# Nanobody recognition of a DUF3291 domain-containing protein

The site considered here, on a DUF3291 domain-containing protein from Bacteroidota, mixes nonpolar side chains with charges, amides and exposed loop backbone. A binder must cover the nonpolar groups while replacing the hydrogen bonds that the polar ones make with water. All structures and binding effects described here are computed, and none has been measured.

Target: MIISTTELRVKDLLQLPLFFRLSKASVEQARRAPGNLQVSVRGTLLSGMTLTAWKDEASMMAYRNSGAHAEAMRNLKKVTRRYRTIWYEADGIPNWKEARQKLLQKPFREF

Starting nanobody: EVQLVESGGGVVQPGGSLRLSCVASRITFPLLYMAWYRQTPGNQRDWLATIKYDGTAYYADSVKGRFTVSRDNAKNTVYLQMNSLRPEDTALYYCRDTQSGYWGQGTLVTVSS

Predicted structure:
Amino acid sequence: MIISTTELRVKDLLQLPLFFRLSKASVEQARRAPGNLQVSVRGTLLSGMTLTAWKDEASMMAYRNSGAHAEAMRNLKKVTRRYRTIWYEADGIPNWKEARQKLLQKPFREF
Amino acid sequence: EVQLVESGGGVVQPGGSLRLSCVASRITFPLLYMAWYRQTPGNQRDWLATIKYDGTAYYADSVKGRFTVSRDNAKNTVYLQMNSLRPEDTALYYCRDTQSGYWGQGTLVTVSS
Repeated sequence: MIISTTELRVKDLLQLPLFFRLSKASVEQARRAPGNLQVSVRGTLLSGMTLTAWKDEASMMAYRNSGAHAEAMRNLKKVTRRYRTIWYEADGIPNWKEARQKLLQKPFREF
Repeated sequence: EVQLVESGGGVVQPGGSLRLSCVASRITFPLLYMAWYRQTPGNQRDWLATIKYDGTAYYADSVKGRFTVSRDNAKNTVYLQMNSLRPEDTALYYCRDTQSGYWGQGTLVTVSS
């Protein structure tokens, strides 16, 4: 399976309504997407992590490149201060500690 | 905390069939994702199948076409129908609520001639 983990920080309090709308729509899209095996989210007011699991890379990319997730990516600079993501092949769904350890391999992209 | 109990394991000849059950209790929310895994001695647990609350299911290539996962949401039960069993299917079989991360205790399946 493919694990995708994202960590981000919202730009500021003024962007929270748009951020939550885009995030909620993206999560709902992921849960319905073909090949989705898991959607998990955690965070605080301005910081968040998302974990998604996919049967294969094609399923993950189809989700990423369409619908509400594609809209969220077009708005990334507007609503996000910093962002990092990783995806990798795994034999199962990690816990949050393991998922975060994978993310530490990636630098943040700042906006 | 959710509690998961697997059953239905046993000894079967190659080409045989078994049906495993996983009963969930102490549930405070819908079990959106349930999965089956198996483990052989000295190895990590291998993912076999995931079933969503609506019954949509996905399978590892090693079991696709031979194994079928299903669920009865009224009974909080998930099933694994295993057909055309092979000696390499010998393992301890676990169910998992992947959202909480809780595992069952496992049920042993032995396939031998």

Numbering is sequential along each chain, with no antibody scheme applied. Initially, binder Y33, W47, T50 and Y58 surround target L37, a strand residue. Binder K52 reaches the adjoining loop, and CDR3 meets target Q38 and I93. Each design mutates the incumbent, the best sequence so far, and is compared with it.

## CDR2 and its neighbours around target L37

Y33F/K52S/Y58F/R96Q ranks far worse than the start, and no reliable pose emerges. Each replaced residue hydrogen-bonds to the target: Y33 to N36, K52 to the R31 and N36 backbone, Y58 to the G35 backbone and R96 to the I93 backbone. Losing these polar groups together may be the cause.

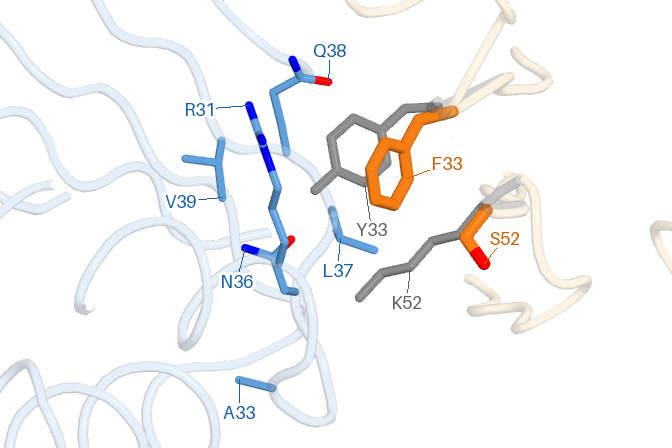
Y33F and K52S overlaid on the earlier pose near target R31, N36 and L37, with old side chains gray, new ones orange and target residues blue. These views use one predicted model apiece and draw its polar contacts as dashes; only those that persist from model to model count as bonds in the text.

Y33P/T50D/K52G/Y58L is predicted to be strongly deleterious, leaving the placement uncertain. Proline and glycine cannot reproduce the side-chain hydrogen bonds of Y33 and K52, and aspartate puts a charge where T50 lies against target L37. Any of the mutations could be responsible.

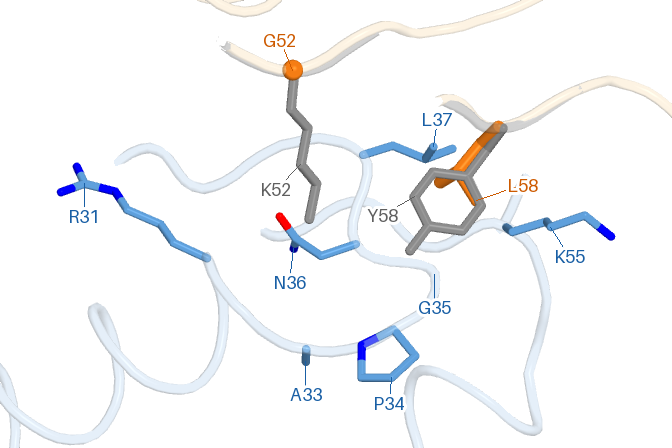
Y58L and K52G overlaid on the earlier pose, beside target G35, N36 and L37.

Y33H/Y58F/Y59R/R96S also ranks far worse, with no dependable complex. Binder Y59 only grazes target K55, but arginine there could repel it. Binder K52 is intact, so keeping it is not enough to offset these changes.

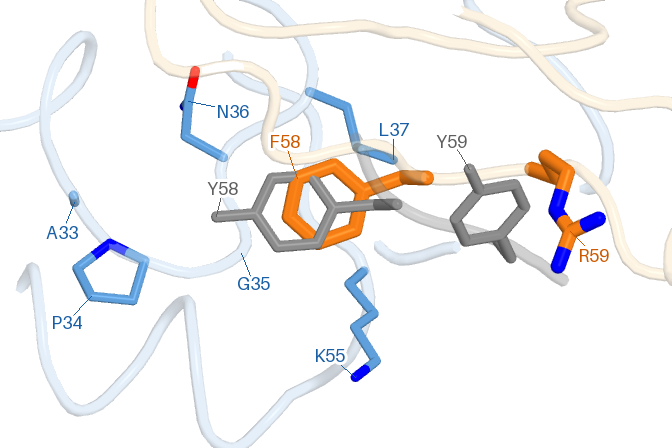
Y58F and Y59R near target G35, L37 and K55.

Y58Q alone ranks worse, and its pose is unresolved. The tyrosine rests against target G35, L37 and K55, and a flexible polar amide is probably a poor substitute on that surface.

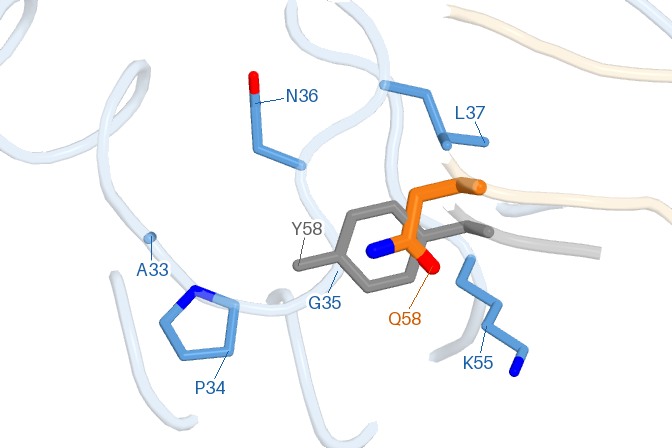
Y58Q beside target G35, L37 and K55.

Y58V is predicted to be strongly beneficial and becomes the incumbent. Valine gives up the hydrogen bond to target G35 but still packs against G35, L37 and K55. Binder W47 gains contact with target K55, and binder Y59 bonds to that lysine through its own backbone. Binder K52 trades the backbone of target N36 for that of A33. A compact nonpolar side chain seems to let the surfaces settle closer.

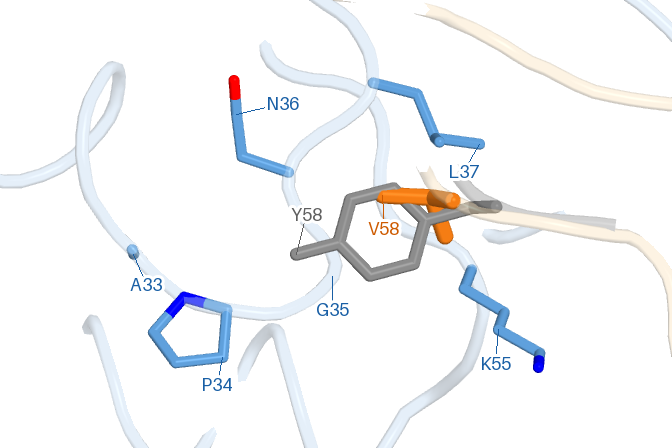
Y58V with target G35, L37 and K55.

## CDR1, CDR3 and the rim of the interface

L32D/R96K/Q99G ranks better and is carried forward. In CDR1, a glancing leucine contact with target R31 becomes a salt bridge. In CDR3, K96 loses the arginine's hydrogen bond to target I93, while G99, like the glutamine, only brushes target Q38. Binder K52 releases target A33. The salt bridge is the visible gain, but this design does not isolate its contribution.

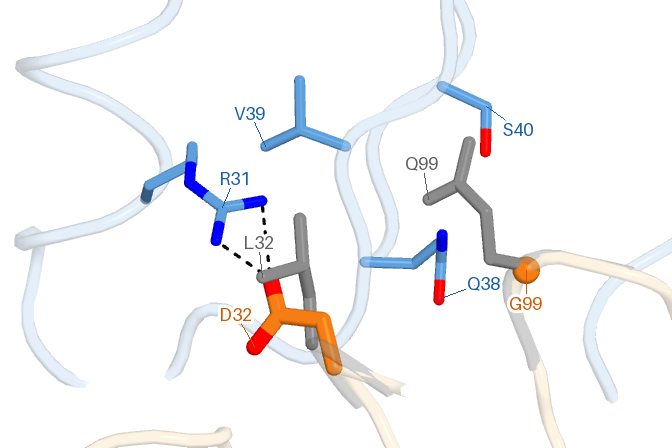
Q99G and L32D near target R31, Q38 and S40.

Y53K/T56A/S100T is predicted to be neutral and is not retained. None of these CDR2 and CDR3 positions touches the target consistently before or after, which probably explains their tolerance. Binder K52 regains its bond to target A33 without evident benefit.

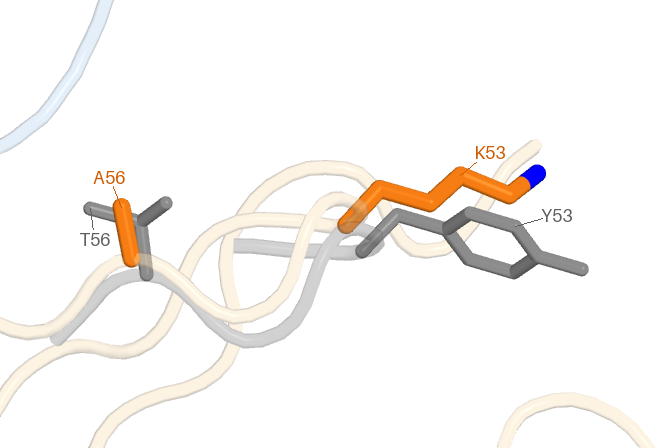
Y53K and T56A, with no target residue close enough to be drawn.

## The strand at target L37 and Q38, and its flanks

With T50A, the nanobody ranks far worse and lacks a credible pose. Threonine in this CDR2 position packs against target L37. Alanine removes a methyl and a hydroxyl group, plausibly leaving a gap beside the leucine or loosening the binder's own structure.

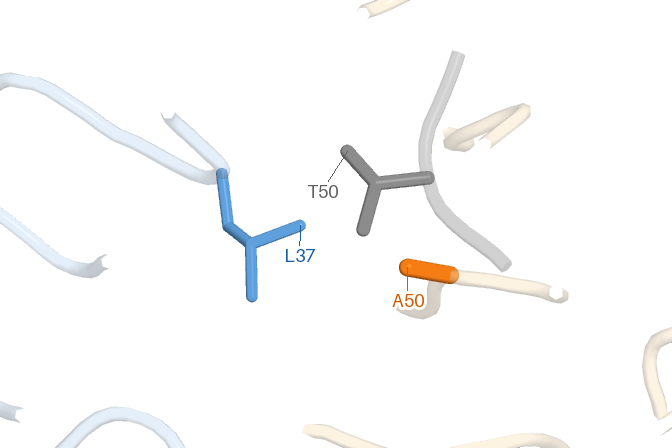
T50A next to target L37.

D32E/Y59F/T98S is predicted to be deleterious. Glutamate keeps the charge but loses the salt bridge to target R31. Serine loses both the hydrogen bond to target Q38 and the packing against I93 that T98 provides. F59 retains its backbone bond to target K55, which needs no hydroxyl, so suspicion falls on the other mutations.

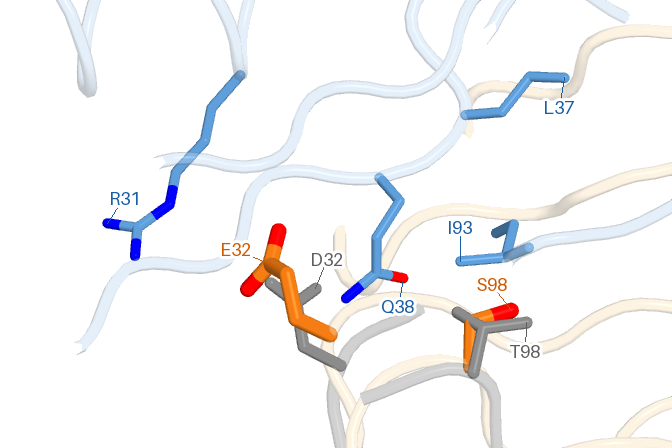
T98S and D32E with target R31, Q38 and I93.

D32H/T50S/K52L/V58K ranks far worse, and no arrangement is modelled with confidence. The mutations remove the acid facing target R31, trim the side chain against L37 and eliminate the amine that bonds to the R31 backbone. They also place a lysine beside target K55. These possible costs cannot be separated.

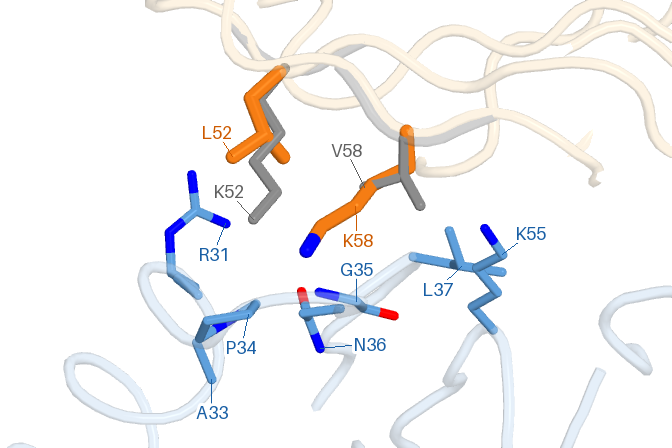
V58K and K52L overlaid on the earlier pose near target R31, L37 and K55.

The reversion D32L is predicted to be neutral, and aspartate stays. The salt bridge gives way to a marginal contact with target R31, while binder K52 again reaches target A33. The ion pair therefore appears dispensable, perhaps because water competes for both charges, and the earlier gain from L32D/R96K/Q99G cannot simply be assigned to it.

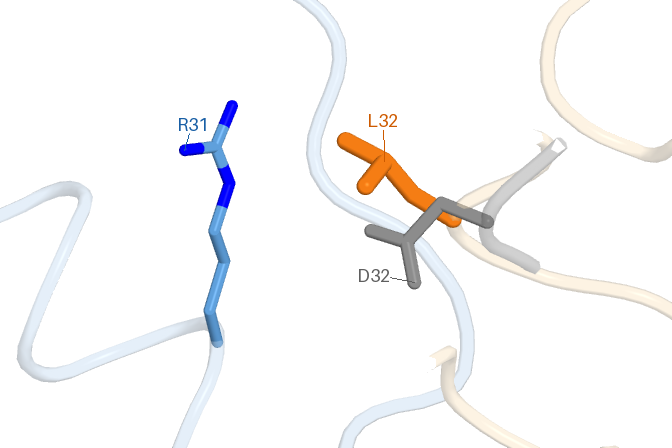
D32L beside target R31.

V58M ranks far worse, with no trustworthy pose. Methionine is nonpolar but longer and more flexible than valine. Together with the tyrosine and glutamine results, this suggests that the space beside target G35, L37 and K55 favors a short, branched shape.

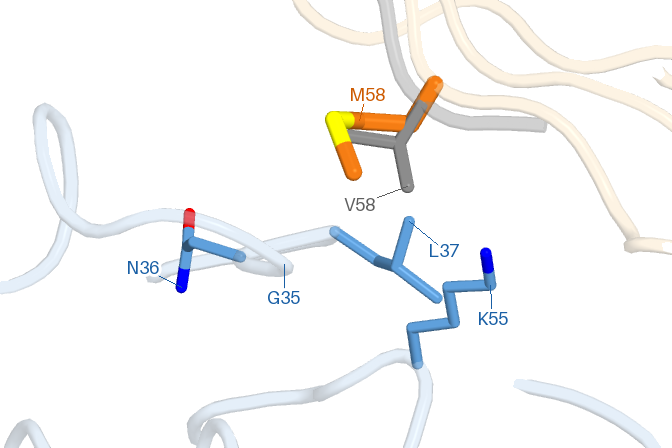
V58M with target G35, L37 and K55.

## CDR3 at target Q38 and the surrounding loops

F29G/T56A/A57T/G99T is predicted to be beneficial and becomes the incumbent. T99 hydrogen-bonds to target Q38, which glycine scarcely reached, and binder K52 recovers its bond to the target N36 backbone. Positions 29, 56 and 57 have no persistent target contact in either form. T99 is thus the likeliest contributor, although indirect effects from the others remain possible.

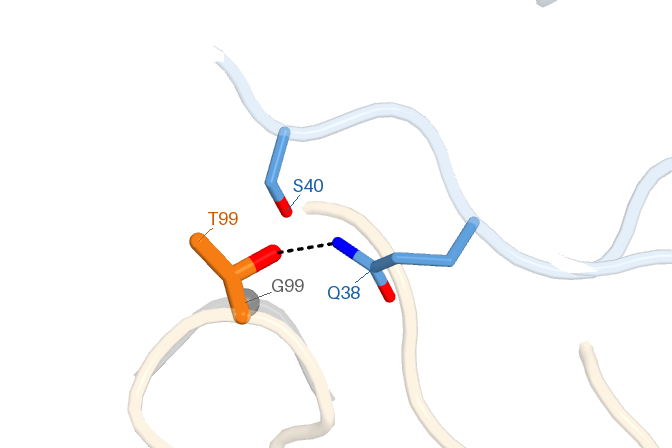
G99T near target Q38 and S40.

For T99Y, the prediction is strongly deleterious. The hydrogen bond to target Q38 disappears, and tyrosine only skims Q38 and S40. Both side chains carry a hydroxyl, but the ring probably holds it too far out. This supports a role for threonine, though the added bulk may carry its own cost.

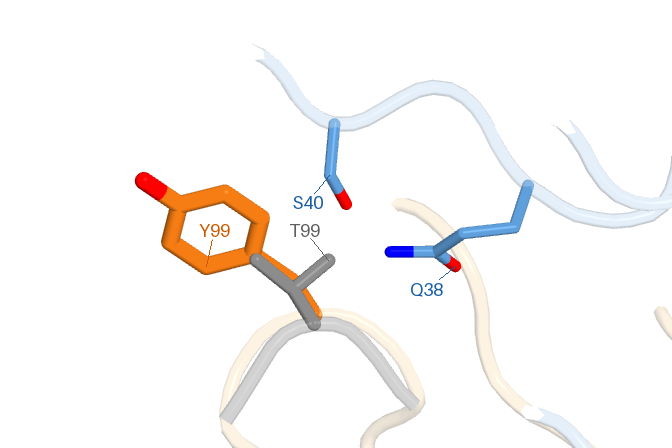
T99Y beside target Q38 and S40.

D32V/Y33F/Y59F/T99K ranks far worse and yields no settled pose. Alongside the loss of the salt bridge, it removes the hydroxyls through which binder Y33 and T99 engage target N36 and Q38. Given the neutral D32L result, those hydrogen bonds are the more plausible loss.

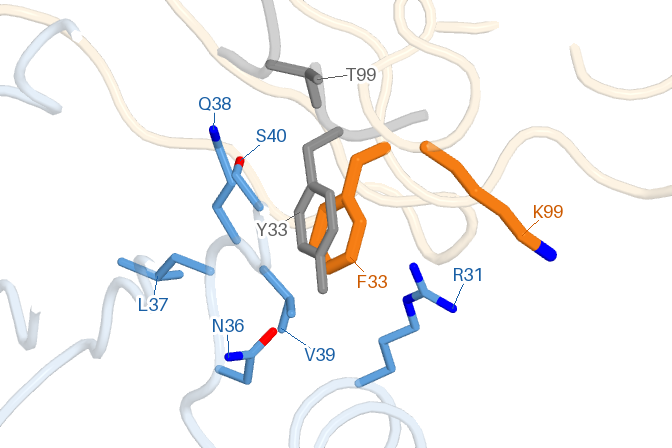
Y33F and T99K near target N36, L37 and Q38.

Y33H/T50I/K96Q/T98V is likewise predicted to be strongly deleterious, with the binding mode undetermined. Valine matches the shape of T98 but cannot make its side-chain hydrogen bond to target Q38. Histidine and isoleucine reshape the surface around target L37, while K96 has little contact to lose.

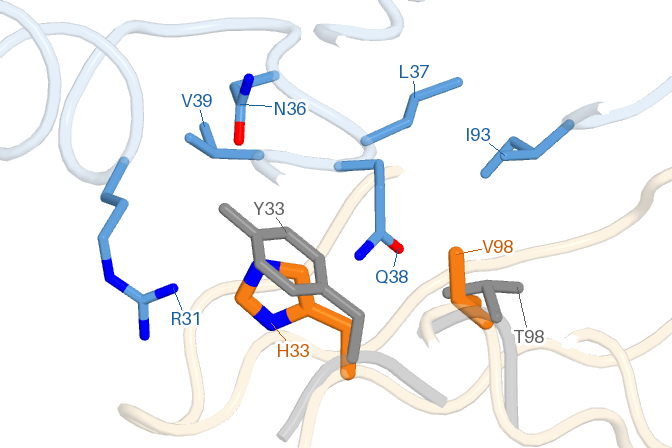
T98V and Y33H overlaid on the earlier pose with target N36, L37, Q38 and I93.

K52R/D54A/V58M ranks far worse, again without a convincing pose. Arginine offers bulkier hydrogen-bond donors to the target's R31 and N36 backbone, and binder D54 makes no lasting contact. Because V58M was strongly deleterious alone, little can be inferred about either.

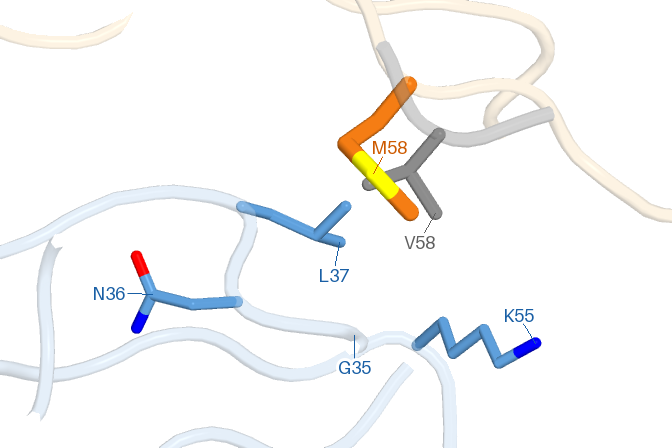
V58M near target G35, N36, L37 and K55.

D32P/K96R/T99Q/G101E ranks far worse. R96 restores the hydrogen bond to the target I93 backbone, and E101 newly contacts target N95. However, P32 loses target R31, and Q99 drops the bond to Q38, merely brushing it and nearby residues. The added peripheral contacts apparently do not compensate.

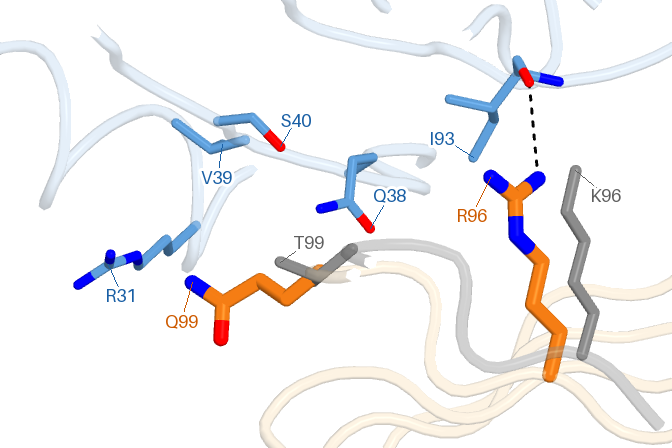
T99Q and K96R with target R31, Q38, S40 and I93.

T98E is predicted to be deleterious. Glutamate still packs against target I93, but its hydrogen bond to Q38 is now a backbone interaction, and neighbouring T99 loses its bond to Q38. The longer, charged side chain seems to disturb how both CDR3 positions meet the glutamine.

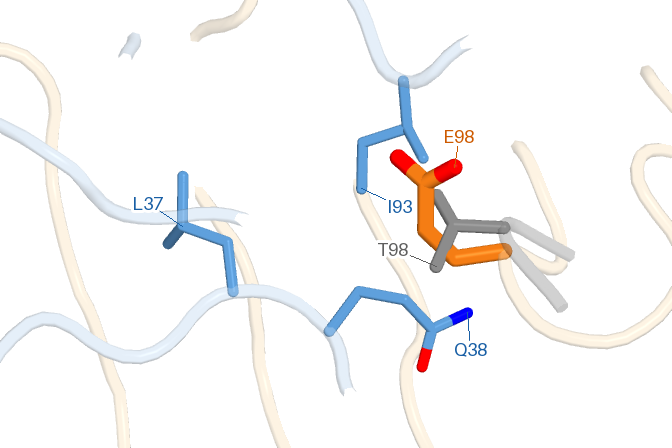
T98E beside target L37, Q38 and I93.

## What the target asks of a binder

The best design overall carries F29G/L32D/T56A/A57T/Y58V/R96K/Q99T. It ranks far better than the start and has a confidently predicted interface.

Final nanobody: EVQLVESGGGVVQPGGSLRLSCVASRITGPLDYMAWYRQTPGNQRDWLATIKYDGATVYADSVKGRFTVSRDNAKNTVYLQMNSLRPEDTALYYCKDTTSGYWGQGTLVTVSS

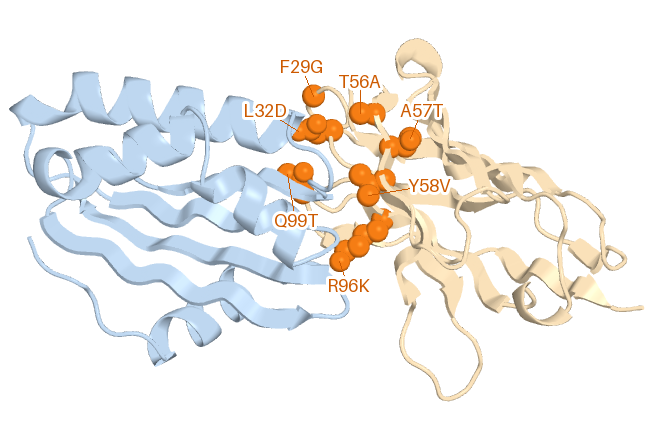
The final complex, with the target pale blue, the binder pale orange and side chains that differ from the start as orange spheres.

The predictions favor a close fit around target L37, supplied by binder Y33, W47, T50 and V58. Single mutations support a compact, branched nonpolar residue at position 58 and threonine over alanine at position 50. They also favor threonines at 98 and 99, whose short side chains present hydroxyls to target Q38, with T98 also covering I93.

Binder Y33 and K52 hydrogen-bond to target N36 and, in the case of K52, the R31 backbone. Retaining both is prudent, although neither is tested alone. Target K55 is held by W47, V58, the Y59 backbone and a salt bridge from framework D61, whereas the salt bridge from binder D32 to target R31 appears optional.

The changes to avoid, on these predictions, are long side chains at position 58, truncation at 50, glutamate at 98 and an aromatic ring at 99. Positions 53, 56 and 100, which lie outside the contact surface, appear to leave more freedom.